# A nanobody interface with a Streptomyces DUF2218 protein

The target is a DUF2218 domain-containing protein from Streptomyces.

Target sequence: MTSRSRARVATDRPQRYAKQLAAHLGRRIETTWDEETGHGRLIFPDGIGTMTAQPGALLLTVEGDAQHLAALKDGAARHLVRFGAKDELTVHWQRNPAAAPARLHPGLHSCDEPTQRTRA

Starting nanobody, numbered sequentially along the chain: QVQLVESGGGLVQAGGSLRLSCAVSGRSDDDYVVGWFRQAPGKEREFVATIYVSFGITLYADSVKGRFTISRDTAKNMVFLQMNSLKIEDTALYYCAVKENGDKITAMSPDSIDYWGQGTQVTVSS

Predicted structure:
Amino acid sequence: MTSRSRARVATDRPQRYAKQLAAHLGRRIETTWDEETGHGRLIFPDGIGTMTAQPGALLLTVEGDAQHLAALKDGAARHLVRFGAKDELTVHWQRNPAAAPARLHPGLHSCDEPTQRTRA
Amino acid sequence: QVQLVESGGGLVQAGGSLRLSCAVSGRSDDDYVVGWFRQAPGKEREFVATIYVSFGITLYADSVKGRFTISRDTAKNMVFLQMNSLKIEDTALYYCAVKENGDKITAMSPDSIDYWGQGTQVTVSS
């Protein structure tokens, strides 16, 4: 079963952390990081990950076998938190439904949307 | 010095499940790879599954993919092999193995392994 998850990591240094993660994992898997485009890929045996640097954030996705994604998400989070300890980085993974449509997707990027007490 | 202790082997009927454990000692970090291999009587030791402990990156032999799951508990320095839908062909002595050097994660040859456990027997009956 294929599953997909994503995270937005708030940081003023998204390219630094993406490059560092790609270099670290690159000892074990195929990784790329393109500084000009701000995009990278992580090629796992049973899945694929992406990294996208944006102003103020690093966007992460992972896609692959649902049984294996939990460990990948945990490993990536632990390493980024360690890399960015001085910046107090946090990683919050959210499971993304397959084929989530853009027009119905308020997205993690609706960051200006006011917090509502509707989440009781 | 790395030491490996396997456990969890036994006798199980075809279609059943077993969970193998590998306790890893002698490492102070999680920057290593653990593999499971198996050897049936009269056959060469063959690769089953591997995990890069630090990131939980896994790879499986085609013959077990979808039936076996390798996992780890980094706090306890344990690696597990959950074996479901067992077949008679899965009968073998199962070995835990550690590779310390940072090569790409691929299906591993027995010749590339730095440390071996003693093995735990899995017997699948009809």

Every structure and binding effect described here is predicted by computation, not measured.

## The binder's loops and the target's arginines

Should lysine 104 to alanine and isoleucine 105 to leucine be adopted, the target is predicted to be held far more weakly. In the parent sequence, the best design so far, Lys104 hydrogen-bonds to the backbone of target Gly26 and Ile29 and lies against Arg28 and Ile29. Ile105 pairs backbones with target Arg28. Alanine cannot match lysine's reach, a plausible cause, but the variant has no reliable pose to inspect.

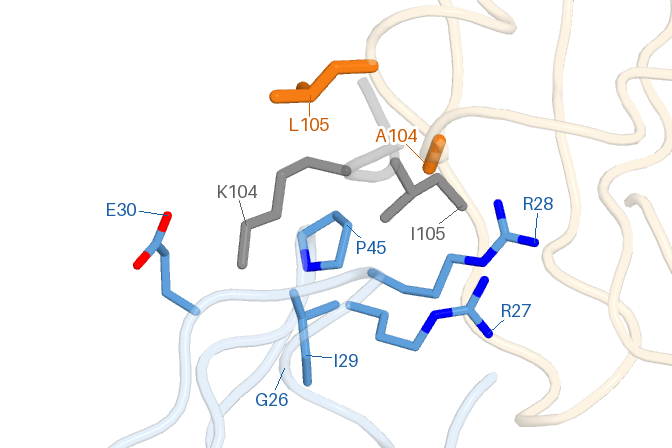
Lysine 104 to alanine and isoleucine 105 to leucine, overlaid on the parent pose near target Gly26 to Glu30, with old side chains gray, new ones orange and target residues blue. Throughout, dashed lines are the polar contacts of just the one model drawn; the text counts only contacts that most of the models share.

With tyrosine 52 to phenylalanine and glutamate 100 to tryptophan, binding probably persists unchanged, and the parent stays. Either ring at 52 rests on target Arg28, suggesting that the hydroxyl is dispensable. Position 100 only grazes that arginine, before and after. Binder Ser54 loses its hydrogen bond to target His79.

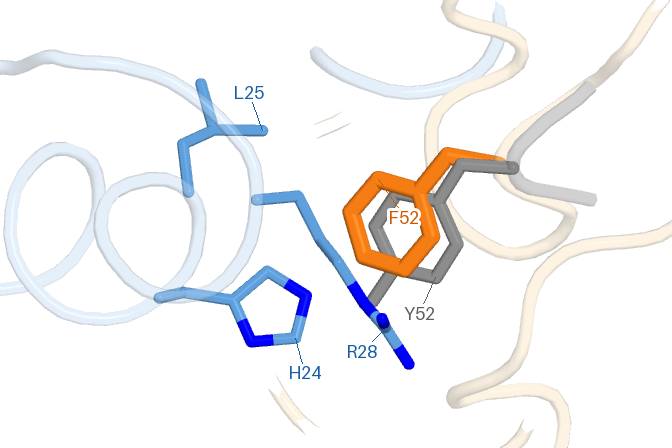
Tyrosine 52 to phenylalanine, with target His24, Leu25 and Arg28.

For predicted binding, serine 54 to alanine with lysine 104 to isoleucine is highly detrimental. The pair removes the hydroxyl beside target His79 and the amine that can reach the target's backbone. No dependable complex emerges, and this variant cannot separate the two losses.

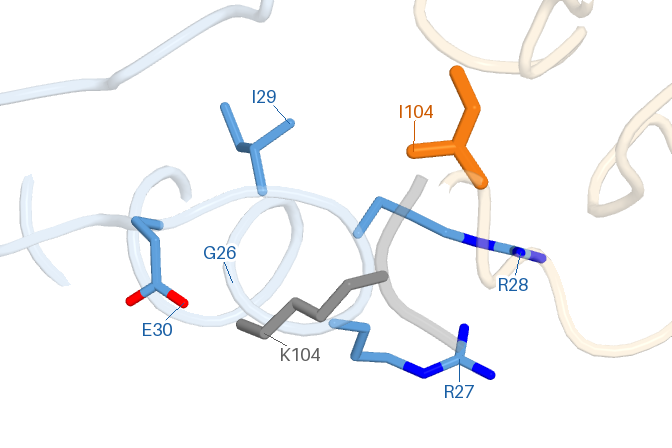
Lysine 104 to isoleucine, overlaid on the parent pose near target Gly26 to Glu30.

Relative to the parent, aspartate 30 to asparagine and tyrosine 52 to lysine make a much poorer predicted binder. Asparagine gives up the charge that pairs with target Arg78, while lysine brings a positive charge toward target Arg28. Either could explain why the model finds no convincing pose.

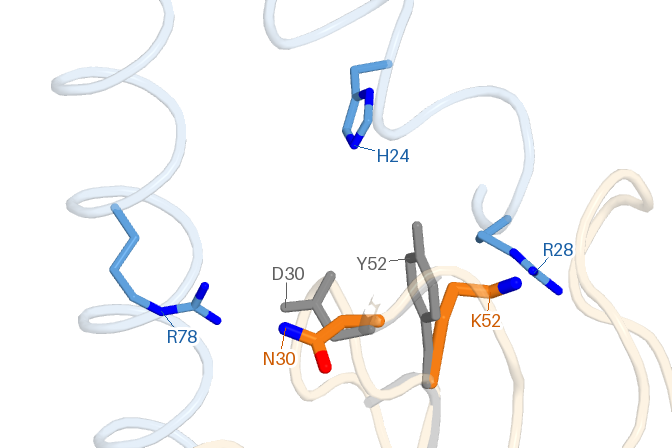
Aspartate 30 to asparagine and tyrosine 52 to lysine, overlaid on the parent pose near target Arg28 and Arg78.

With aspartate 31 to isoleucine and threonine 58 to isoleucine, the modelled interface binds worse and its geometry is uncertain. Asp31 forms salt bridges with target Arg27 and Arg28, whereas Thr58 only brushes Pro45, Asp46 and His68. The lost charge is the likelier cause, though it is not tested alone.

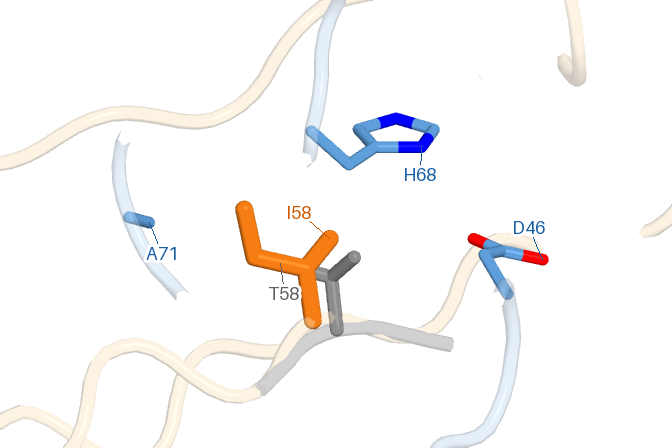
Threonine 58 to isoleucine, with target Asp46, His68 and Ala71.

The variant with tyrosine 52 to aspartate and aspartate 103 to glycine is predicted to bind more avidly, and it becomes the parent sequence. Asp52 keeps tyrosine's packing on target Arg28 and adds a salt bridge. Asp103 had little contact, but Gly103 hydrogen-bonds through its backbone to the same arginine, perhaps helped by glycine's flexibility. Either substitution, or both, may supply the gain.

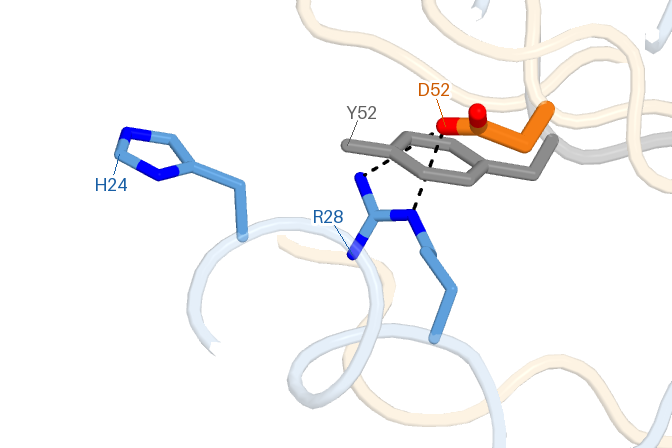
Tyrosine 52 to aspartate, with target His24 and Arg28.

## CDR2 and the surface around target His79 and Pro45

Should phenylalanine 55 to leucine and isoleucine 105 to tyrosine be adopted, the target is expected to be held more weakly. Phe55 sits against target His24, Leu25 and His79; leucine loses His24 and picks up Arg28 and Gly75. Tyr105 preserves isoleucine's contacts with target Arg28 and Pro45. Binder Asp52, Ile57 and Leu59 each lose packing, suggesting that CDR2 as a whole seats less well.

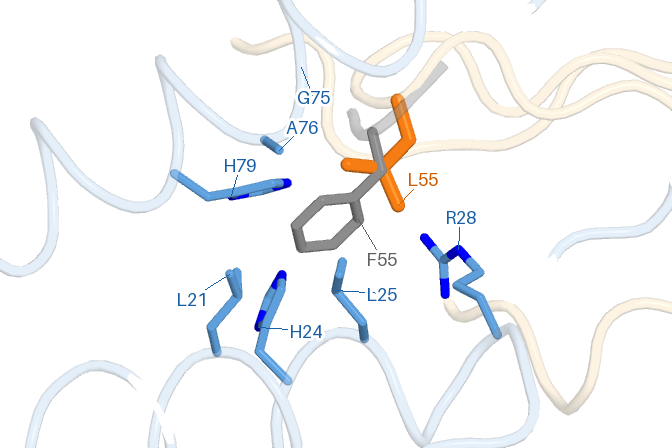
Phenylalanine 55 to leucine, with target His24, Leu25, Arg28, Gly75 and His79.

For serine 54 to alanine alone, binding probably stays as it is, and the parent is retained. Serine's hydrogen bond to target His79 gives way to bonds from the binder's backbone to Arg78 and His79. This tolerance points to the loss of Lys104 as the problem in the earlier pair, although the parent has since changed.

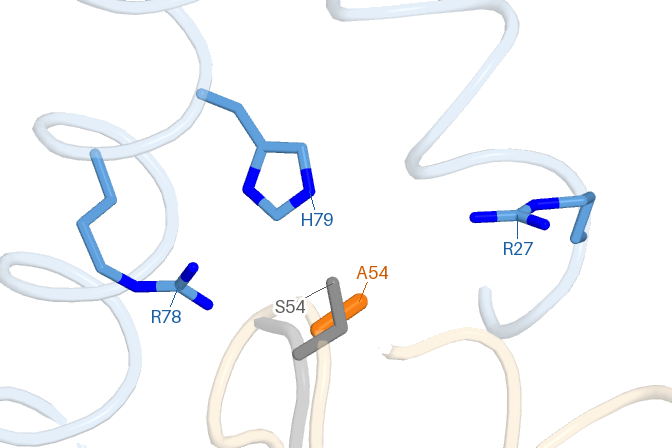
Serine 54 to alanine, with target Arg27, Arg78 and His79.

For predicted binding, serine 54 to tyrosine is beneficial, and it is carried forward. Tyrosine still hydrogen-bonds to target His79 and now also packs against it. The added contact, which neither serine nor alanine makes, plausibly accounts for the gain.

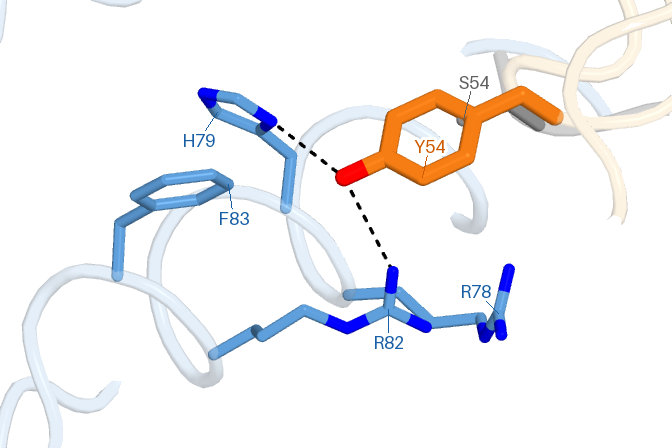
Serine 54 to tyrosine, with target Arg78, His79, Arg82 and Phe83.

Relative to this parent, isoleucine 57 to tryptophan and isoleucine 105 to tryptophan make a far poorer predicted binder. Both isoleucines touch target Pro45, and Ile57 also meets Ile29. Two bulky indoles may overcrowd this patch, but without a trustworthy pose that remains an inference.

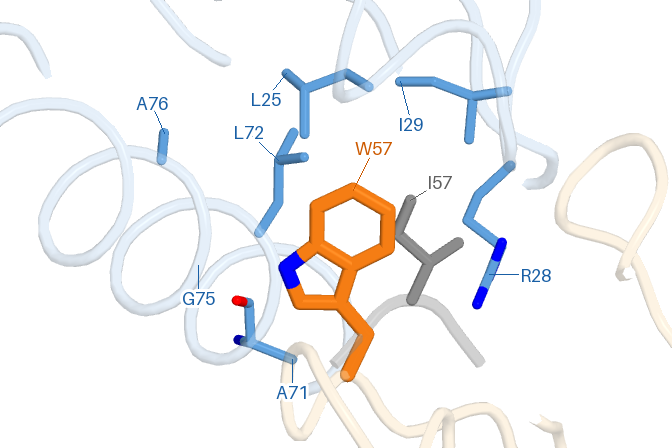
Isoleucine 57 to tryptophan, with target Leu25, Ile29, Leu72 and Gly75.

With aspartate 31 to glycine and leucine 59 to glutamine, the modelled interface binds much worse and has no well-defined arrangement. Glycine cannot form salt bridges with target Arg27 and Arg28, and polar glutamine replaces a hydrophobic contact with Pro45. Both losses may contribute.

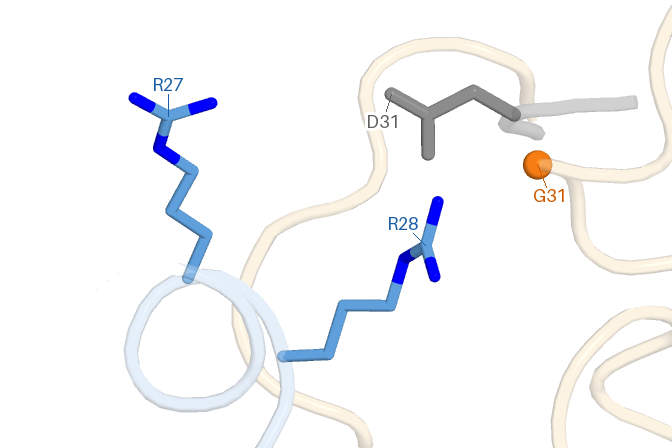
Aspartate 31 to glycine, with target Arg27 and Arg28.

The variant with tyrosine 54 to arginine and glycine 103 to proline is predicted to bind far less avidly. Arg54 gives up the contacts with target His79 and only skims Gly75 and Arg78. Proline, which restricts the backbone, loses glycine's hydrogen bond to target Arg28. Binder Lys104 also loses its packing on target Ile29 and a salt bridge to Glu30. A new hydrogen bond from binder Arg72 to the backbone of target Ala71 apparently cannot compensate.

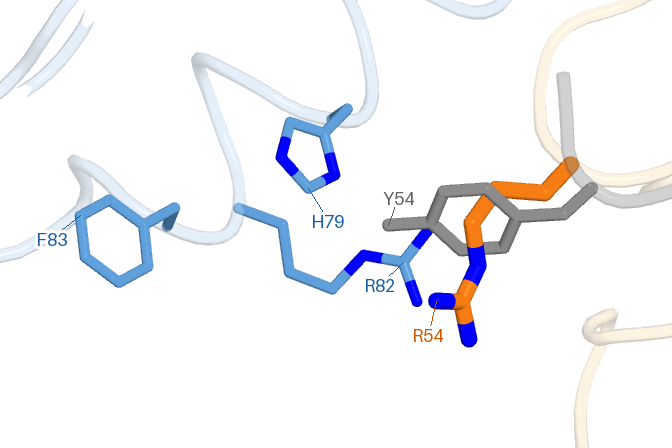
Tyrosine 54 to arginine, with target His79, Arg82 and Phe83.

## CDR1 and CDR2 beside target Arg28, His68 and His79

Should aspartate 31 to tyrosine and phenylalanine 55 to threonine be adopted, the target is predicted to be held far more weakly. Tyrosine removes the charge facing target Arg27 and Arg28. Threonine is probably too small to cover target Leu21, His24, Leu25 and His79 as Phe55 does. The model cannot place this variant with confidence, so the blame stays shared.

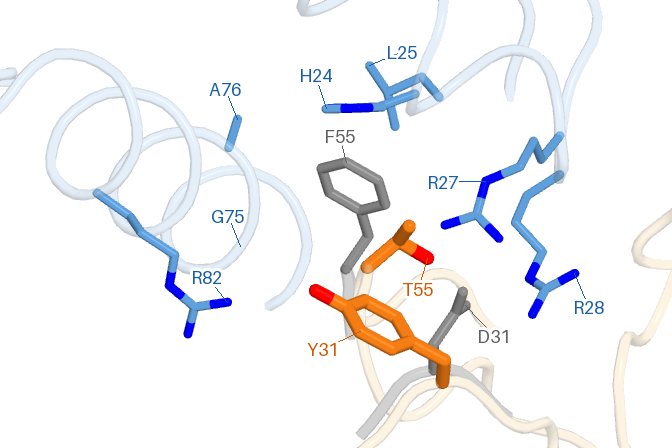
Aspartate 31 to tyrosine and phenylalanine 55 to threonine, overlaid on the parent pose near target His24, Leu25, Arg27 and Arg28.

With valine 33 to isoleucine and lysine 99 to glutamine, binding probably improves, and both enter the parent sequence. Valine scarcely reaches target Arg28, while isoleucine, one carbon larger, packs against it. Position 99 makes no consistent target contact in either form, though removing a positive charge might help against an arginine-rich surface. Neither substitution is isolated, and the gain comes despite binder Lys104 losing its salt bridge to target Glu30.

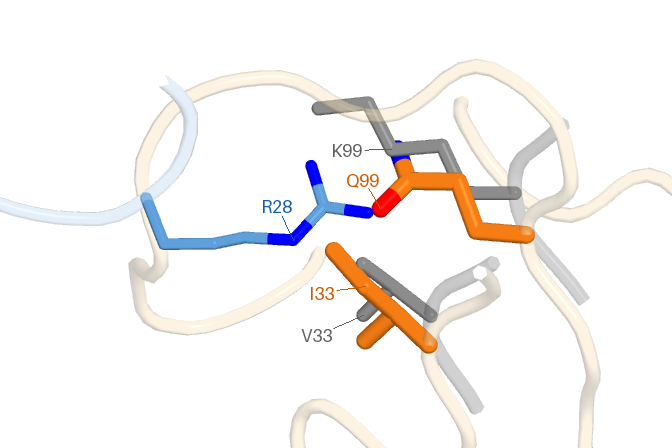
Valine 33 to isoleucine and lysine 99 to glutamine, with target Arg28.

For predicted binding, threonine 58 to aspartate is neutral, and it is not kept. Aspartate turns a glancing contact with target His68 into packing and a hydrogen bond, while binder Ile57 loses its packing on target Arg28. The two effects may cancel.

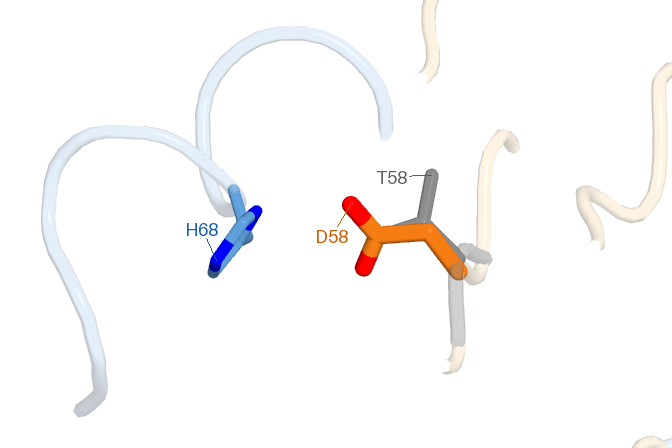
Threonine 58 to aspartate, with target His68.

Relative to the parent, tyrosine 54 to arginine alone makes a poorer predicted binder. Tyrosine's hydrogen bonds to target Arg78 and His79 disappear, as does its packing on His79. Arginine instead sits near target Arg82. Since alanine is tolerated in place of serine here, charge repulsion may add to the cost of the lost contacts.

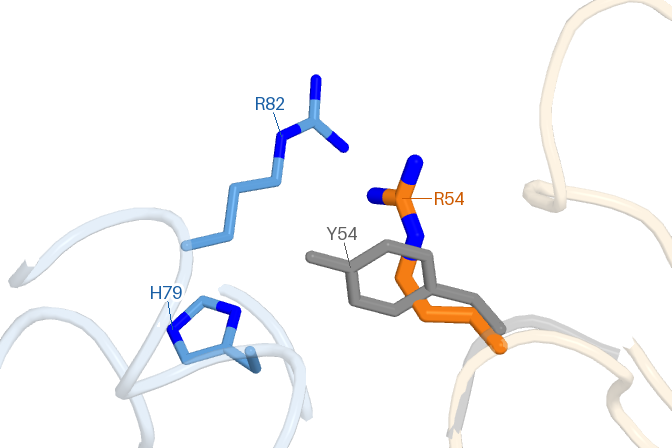
Tyrosine 54 to arginine, with target His79 and Arg82.

## The whole interface

The best design carries five substitutions, giving Ile33, Asp52, Tyr54, Gln99 and Gly103. It is predicted to bind far better than the starting nanobody, with a confidently modelled interface.

Final sequence: QVQLVESGGGLVQAGGSLRLSCAVSGRSDDDYIVGWFRQAPGKEREFVATIDVYFGITLYADSVKGRFTISRDTAKNMVFLQMNSLKIEDTALYYCAVQENGGKITAMSPDSIDYWGQGTQVTVSS

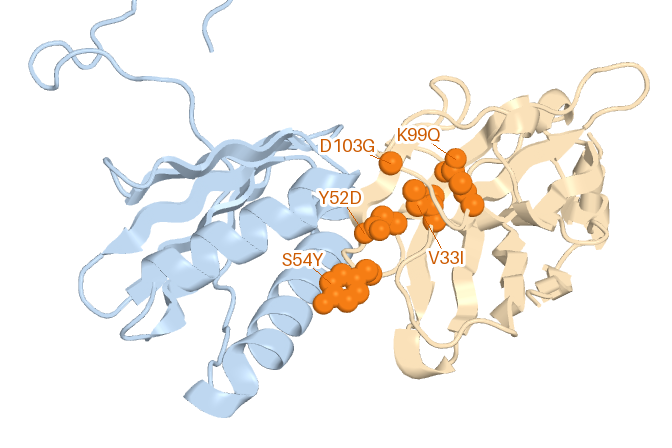
The final complex, with the target pale blue, the binder pale orange and the side chains that differ from the start as orange spheres.

The predictions favor a binder that surrounds target Arg28. Acidic side chains at binder positions 31 and 52 pair with its charge, Ile33 packs against it, and the backbone of Gly102, Gly103 and Ile105 supplies hydrogen bonds. Lysine at 104 reaches the neighboring target backbone. Binder Asp30 pairs with target Arg78, while framework Lys65 and Arg72 pair with target Asp46 and Asp74.

They also favor aromatic rings at binder positions 54 and 55, against target His79 and the helix bearing Leu21, His24 and Leu25. Medium-sized hydrophobic side chains at 57, 59 and 105 suit the patch around target Pro45.

The clearest change to avoid is arginine at 54. Evidence from paired substitutions also argues against lysine at 52, losing the acids at 30 and 31, replacing Lys104, shrinking Phe55, a polar residue at 59, proline at 103, and tryptophans at 57 and 105.